# Side-chain changes in a minibinder against a Streptomycetaceae thioesterase

The target is a thioesterase from Streptomycetaceae, possibly a single domain of it. The site combines a helical surface, part hydrophobic and part basic, with nearby loops.

Target sequence: MSALYPGVHVLSCPTRWSDVDENGHINNARLVGYIQEGIYDLFCHHATAVRESLFPSGFIIARHEIDYLEQLHHRPEPLSVRLTVERIGRSSAHVEVNVCREPLTFMRARTVVVARDRESGRSRKLSQSERRFLSAFMSDPAVGRVPDPTRRDTVVAVAQPMAPAQRTAARSGAGVGASRGSRRRVRASVG

Starting minibinder, 85 residues: MEVYYVLRPVDISDDDDESKIEYIINLVFETEEKAKEFKKKIKDFEPLFLMLNEGTVIIIVPNEEKLEELFKLAKEAGIELRKIR

Initially, binder F49 and M51 cover a patch formed by target V50, F133 and F137, while binder E22 forms a salt bridge with target R132. All structures and binding outcomes here are computer predictions, not measurements. Each trial mutates the parent, meaning the best binder so far.

## Trial 1: D14->N and L48->P

D14->N with L48->P is predicted to be tolerated, with binding about unchanged. Neutralizing D14 removes its salt bridge to target K125, and the asparagine rests on target Q128. P48 keeps leucine's contact with target R132 and adds a backbone hydrogen bond to target R51. Gains and losses may cancel in the shifted pose, and the parent stays.

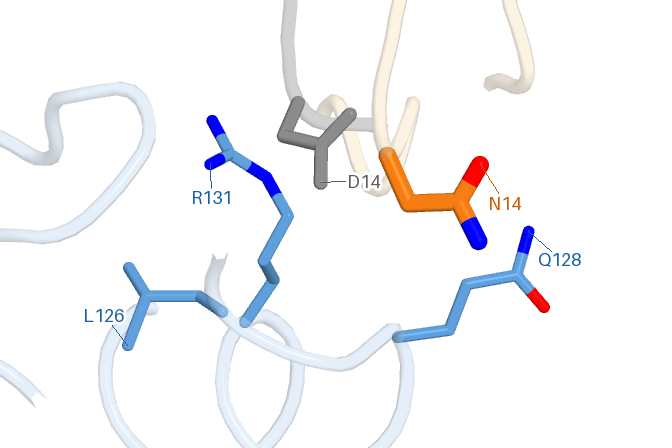
D14->N near target Q128 and R131, with the old binder overlaid on the new pose (in close-ups, old side chains are gray, new ones orange and target residues blue). These views use one predicted model apiece and draw its polar contacts as dashes; some don't hold up in repeat predictions, and the text doesn't count them.

## Trial 2: R8->E and L81->E

With R8->E and L81->E, predicted affinity falls, so neither is kept. Binder R8 hydrogen-bonds to the backbone of target M138, whereas glutamate, lacking arginine's donor groups, finds no stable partner. Position 81 has no steady target contact either way, though a charge there could affect the binder's fold.

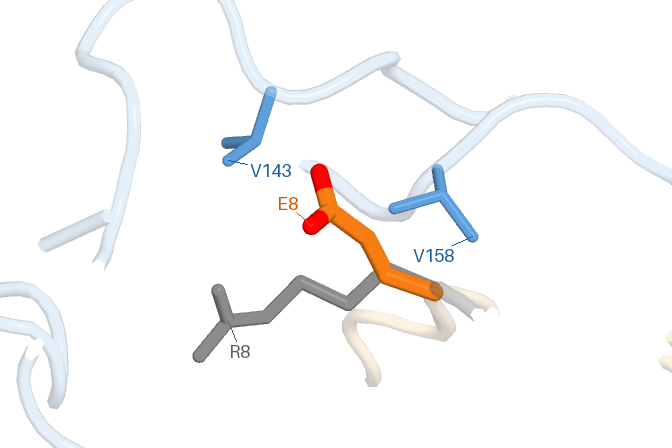
R8->E with target V143 and V158, the old binder overlaid on the new pose.

## Trial 3: D16->A and E68->M

The variant carrying D16->A and E68->M scores level with the parent, which is retained. Neither original side chain holds the target steadily, and the new methionine only grazes target P149, which may explain why little changes.

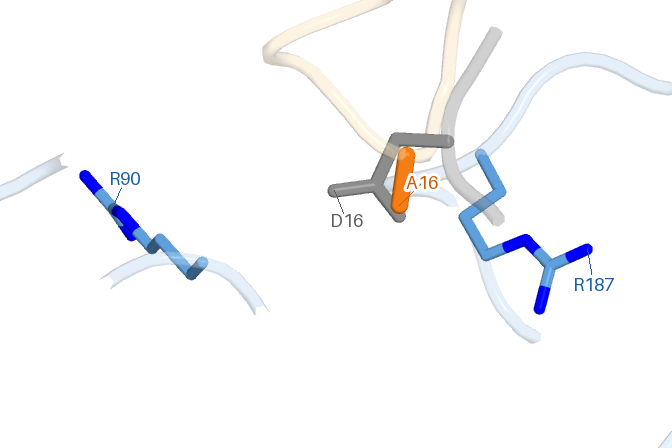
D16->A with target R90 and R187.

## Trial 4: N53->P and R85->V

N53->P plus R85->V is predicted to weaken binding and is dropped. Position 53 loses target H46, position 85 loses a faint contact with target D140, and the binder docks differently. Proline lacks a backbone NH and may distort the strand at 53, but its effect is not isolated.

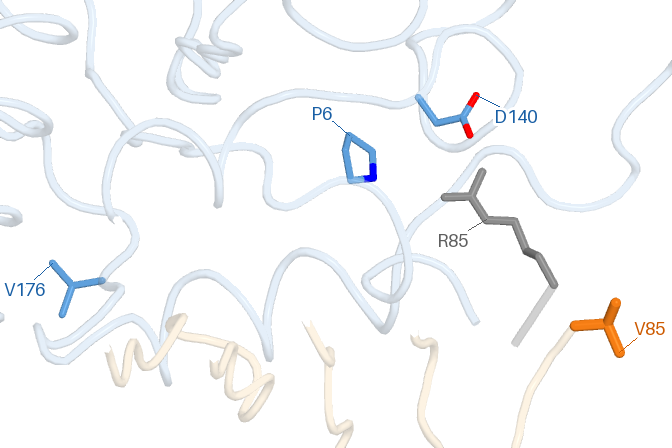
R85->V with target P6, D140 and V176.

## Trial 5: G55->L and T56->I

With G55->L and T56->I, predicted affinity rises. Previously, the binder's loop residue G55 has no steady contact and strand residue T56 only brushes target A3. Now leucine packs against target L4 and isoleucine against target P6. Larger aliphatic side chains plausibly suit this nonpolar N-terminal stretch. Both mutations are carried forward in the new parent.

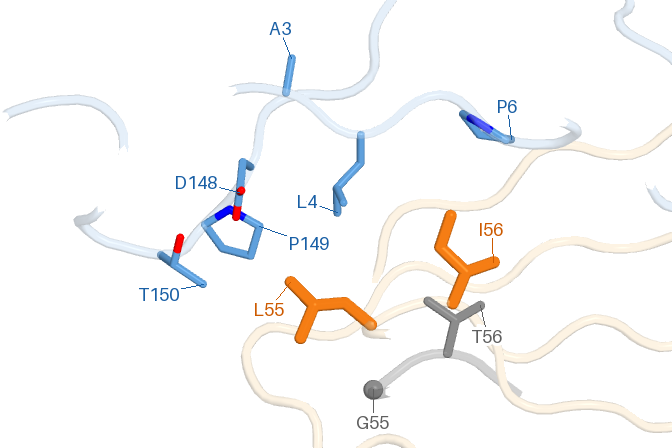
G55->L and T56->I with target A3, L4, P6 and P149.

## Trial 6: E30->K and M51->K

Together, E30->K and M51->K are predicted to be very damaging, and both are discarded. Binder M51 lies against target H46, F133 and F137, but lysine keeps only the histidine. Binder F49 also loses target V50 and R132. A charge probably fits poorly against the aromatic patch, and firmer contact between binder position 30 and target P149 does not compensate.

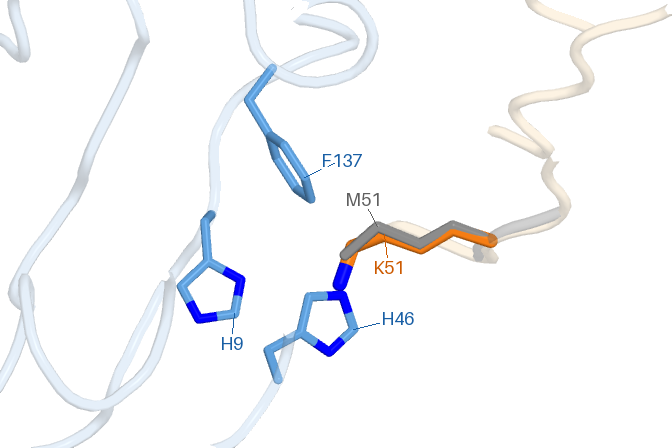
M51->K with target H9, H46 and F137, the old binder overlaid on the new pose.

## Trial 7: E22->D and F71->M

E22->D with F71->M scores far below the parent and is not kept. The shorter aspartate still pairs with target R132, but the pose shifts and binder I12 and S13 lose their backbone hydrogen bonds to target R131. Holding the salt bridge at shorter reach may displace its neighbors. Position 71 makes no steady target contact, although it could matter internally.

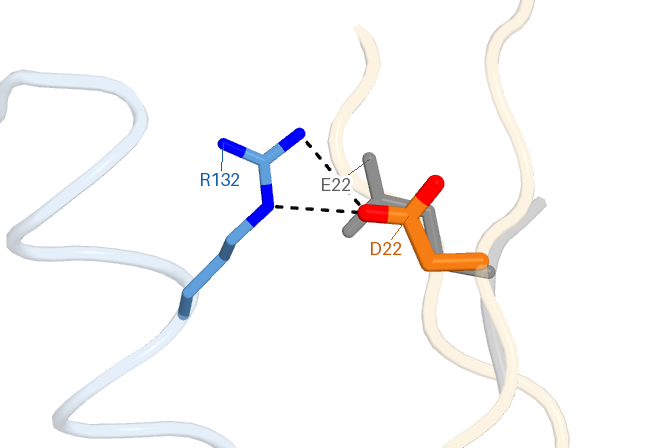
E22->D beside target R132.

## Trial 8: R8->Y and L48->Y

Predicted affinity falls sharply with R8->Y and L48->Y, so the parent stands. In that parent, R8 hydrogen-bonds to the backbone of target S135 and M138, and L48 leans on target R132. Tyrosine may be a poor substitute for either, but the variant cannot be placed reliably, leaving its contacts unknown.

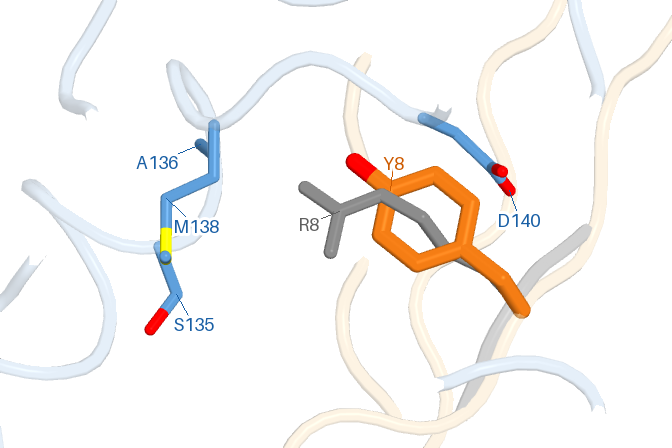
R8->Y overlaid on the parent's pose, with target S135, M138 and D140.

## Trial 9: R8->H and E22->D

The R8->H and E22->D variant is predicted to bind much more weakly and is dropped. Histidine keeps none of arginine's steady contacts, probably for lack of reach. D22 retains the salt bridge to target R132, but the pose again shifts, and binder M51 leaves target H46. Either mutation could contribute.

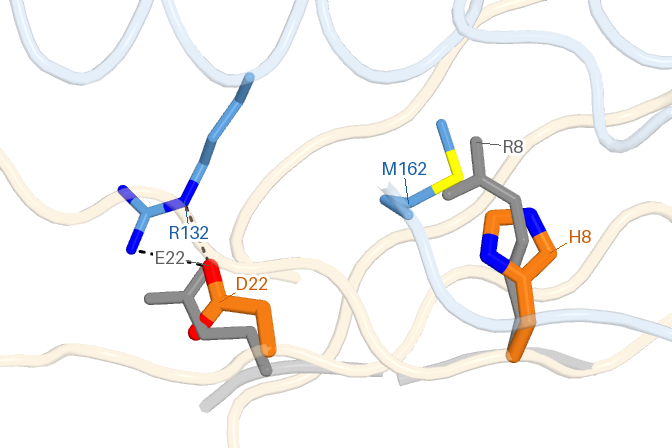
R8->H and E22->D with target R132 and M162, the old binder overlaid on the new pose.

## Trial 10: V10->D and D16->E

V10->D and D16->E are predicted to weaken binding greatly, and neither is kept. The parent's V10 just skims target S135, while its D16 forms salt bridges with target R90 and K125. Aspartate favors strands less than valine does and might unsettle the sheet, but no dependable pose is available to check this.

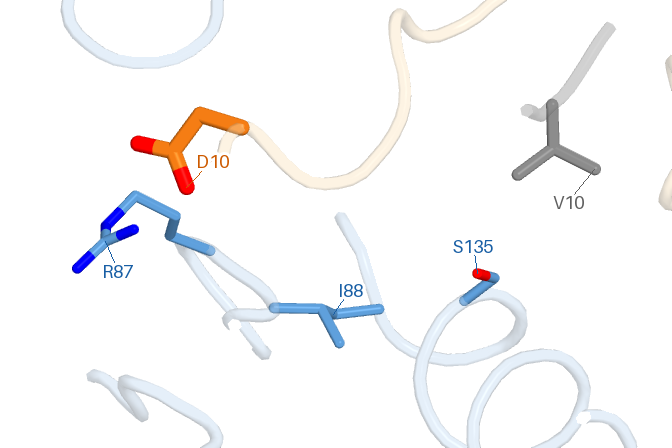
V10->D overlaid on the parent's pose, with target R87, I88 and S135.

## Trial 11: I58->Q and R85->K

Combining I58->Q and R85->K gives a design that scores far below the parent and is set aside. Binder I58 has only marginal contact with target A136, R85 has no steady partner, and the variant's placement is uncertain. Contacts do not explain the loss, though a polar glutamine might disrupt the binder's own packing.

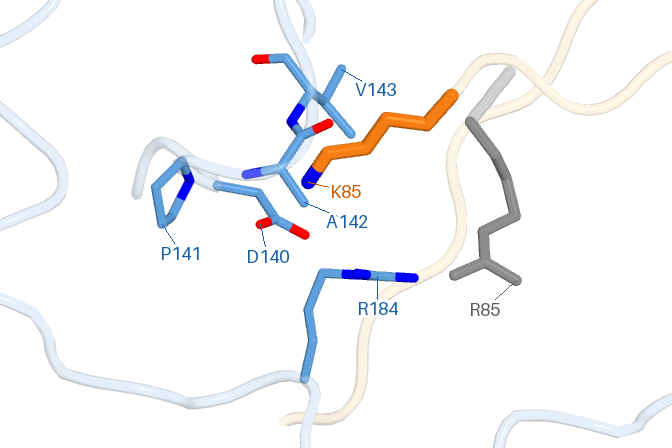
R85->K overlaid on the parent's pose, with target D140, A142 and V143.

## Trial 12: I12->V and F29->M

I12->V with F29->M is predicted to be highly damaging, leaving the parent in place. Binder I12 nestles against target Q128, R131 and R132, with a backbone hydrogen bond to R131. Valine, one carbon smaller, scarcely reaches them. Position 29 grazes target P149 before and after, so lost packing at 12 is the likelier cause, though unproven.

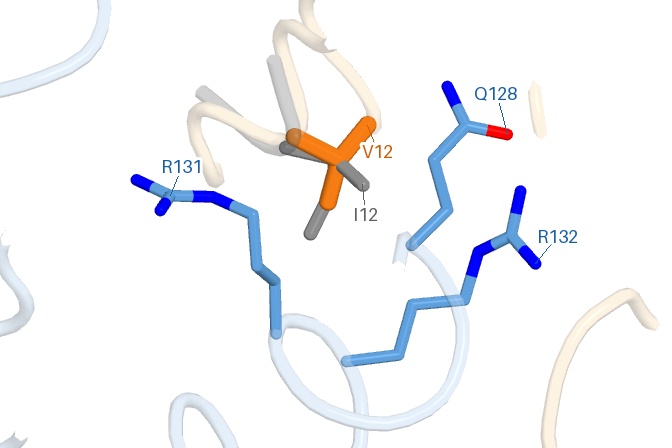
I12->V with target Q128, R131 and R132, the old binder overlaid on the new pose.

## Trial 13: E54->Y and I56->T

Predicted affinity holds about steady with E54->Y and I56->T, and the parent is retained. Position 54 trades target M1 for L4, while the return to threonine at 56 gives up target P6. Either tyrosine offsets that loss or isoleucine at 56 contributes little.

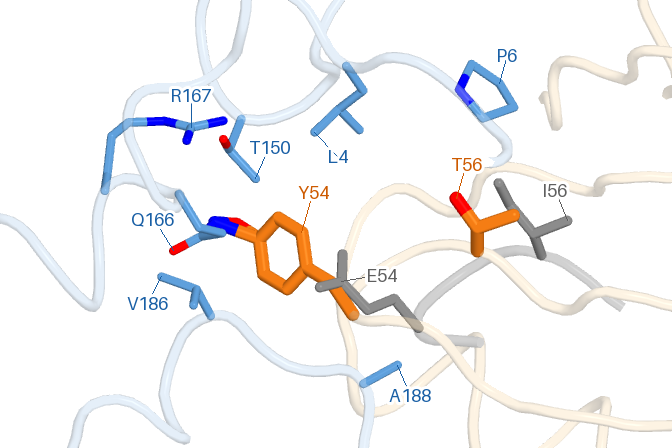
E54->Y and I56->T with target L4, P6 and T150.

## Trial 14: E22->D and L67->P

With E22->D and L67->P, the design is predicted to bind more weakly and is not kept. The salt bridge to target R132 again survives in a shifted pose, and added contacts, including binder I58 on target A136, do not rescue it. Position 67 has no steady target contact, but proline could disturb its helix.

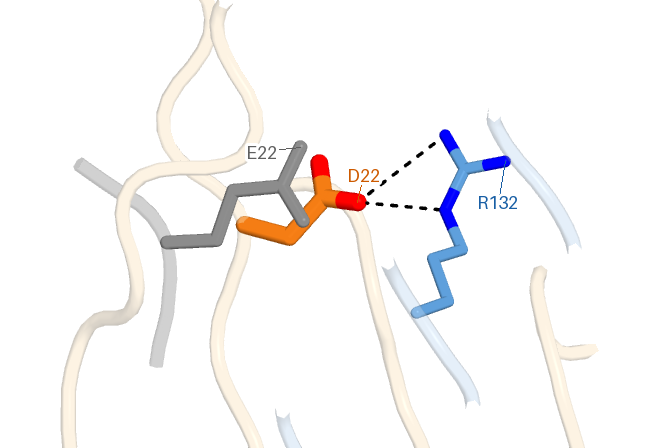
E22->D with target R132.

## Trial 15: P9->K and L48->P

P9->K plus L48->P scores far below the parent and is discarded. Position 9 has no stable target partner in either form. P48 loses leucine's contact with target R132, and binder F49 and I56 slip off target V50 and P6, respectively. Because L48->P is tolerated in trial 1, the difference may come from the accompanying mutation or the changed parent.

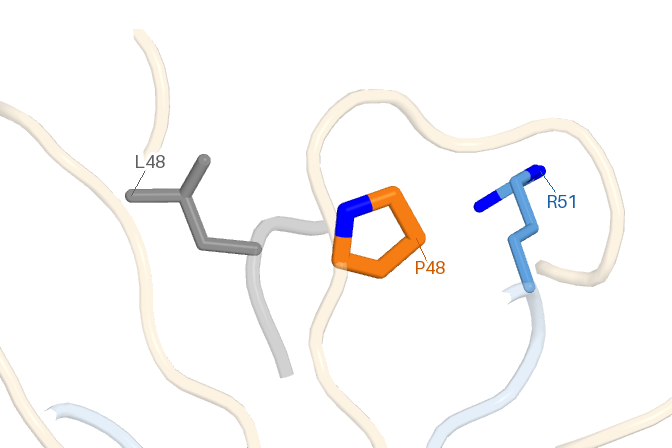
L48->P with target R51, the old binder overlaid on the new pose.

## Trial 16: S13->I and N53->D

S13->I and N53->D are predicted to strengthen binding, and both are kept. Position 13 exchanges a backbone hydrogen bond to target R131 for packing against it, plausibly using arginine's nonpolar stem. Position 53 goes from grazing target V8 and F137 to resting on target H46, a reasonable neighbor for a carboxylate.

The binder's acidic stretch also rearranges. D14 loses its salt bridge to target K125 and D16 its bridge to target R90, while D17 picks up R90 and D15 hydrogen-bonds to target K125 and Q128. The gain cannot be assigned to either mutation alone.

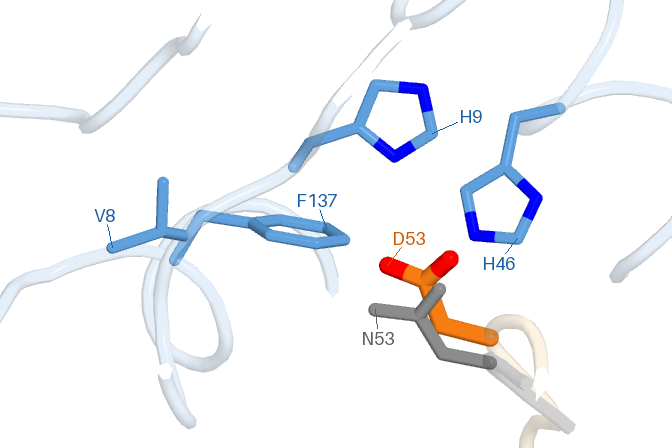
N53->D with target V8, H9, H46 and F137.

## The resulting design

The best design carries S13->I, N53->D, G55->L and T56->I. It is predicted to bind more tightly than the starting binder, and its interface is modelled with confidence.

Final sequence: MEVYYVLRPVDIIDDDDESKIEYIINLVFETEEKAKEFKKKIKDFEPLFLMLDELIVIIIVPNEEKLEELFKLAKEAGIELRKIR

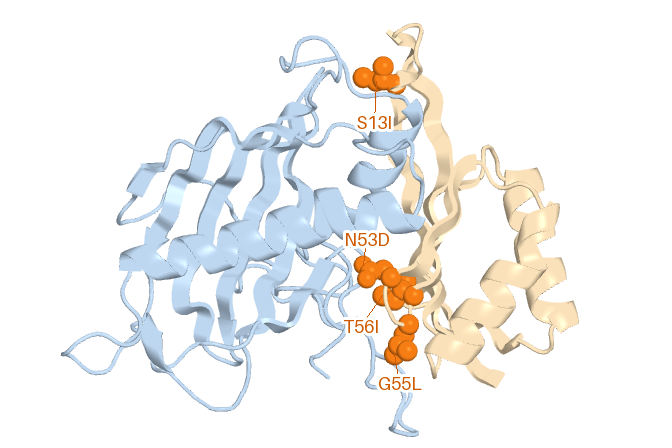
The whole final complex, with the target pale blue, the binder pale orange and side chains that differ from the start as orange spheres.

## What this target wants

The predictions favor hydrophobic side chains at binder 49 and 51, covering target V50, F133 and F137, and aliphatic ones at 55 and 56, against target L4 and P6. Around target R131 and R132, they favor packing from binder I12, I13, L48 and I60, together with glutamate at 22. The favored polar contacts are binder R8 reaching the backbone of target S135 and M138, D53 beside target H46, and an acidic stretch facing target R90 and K125.

They argue against lysine at binder 51, replacing R8, shortening I12 or E22, polar replacements for V10 or I58, and proline at 53 or 67. Since every trial pairs two mutations, these preferences remain inferences, best supported at positions 8 and 22, where losses recur with different partners.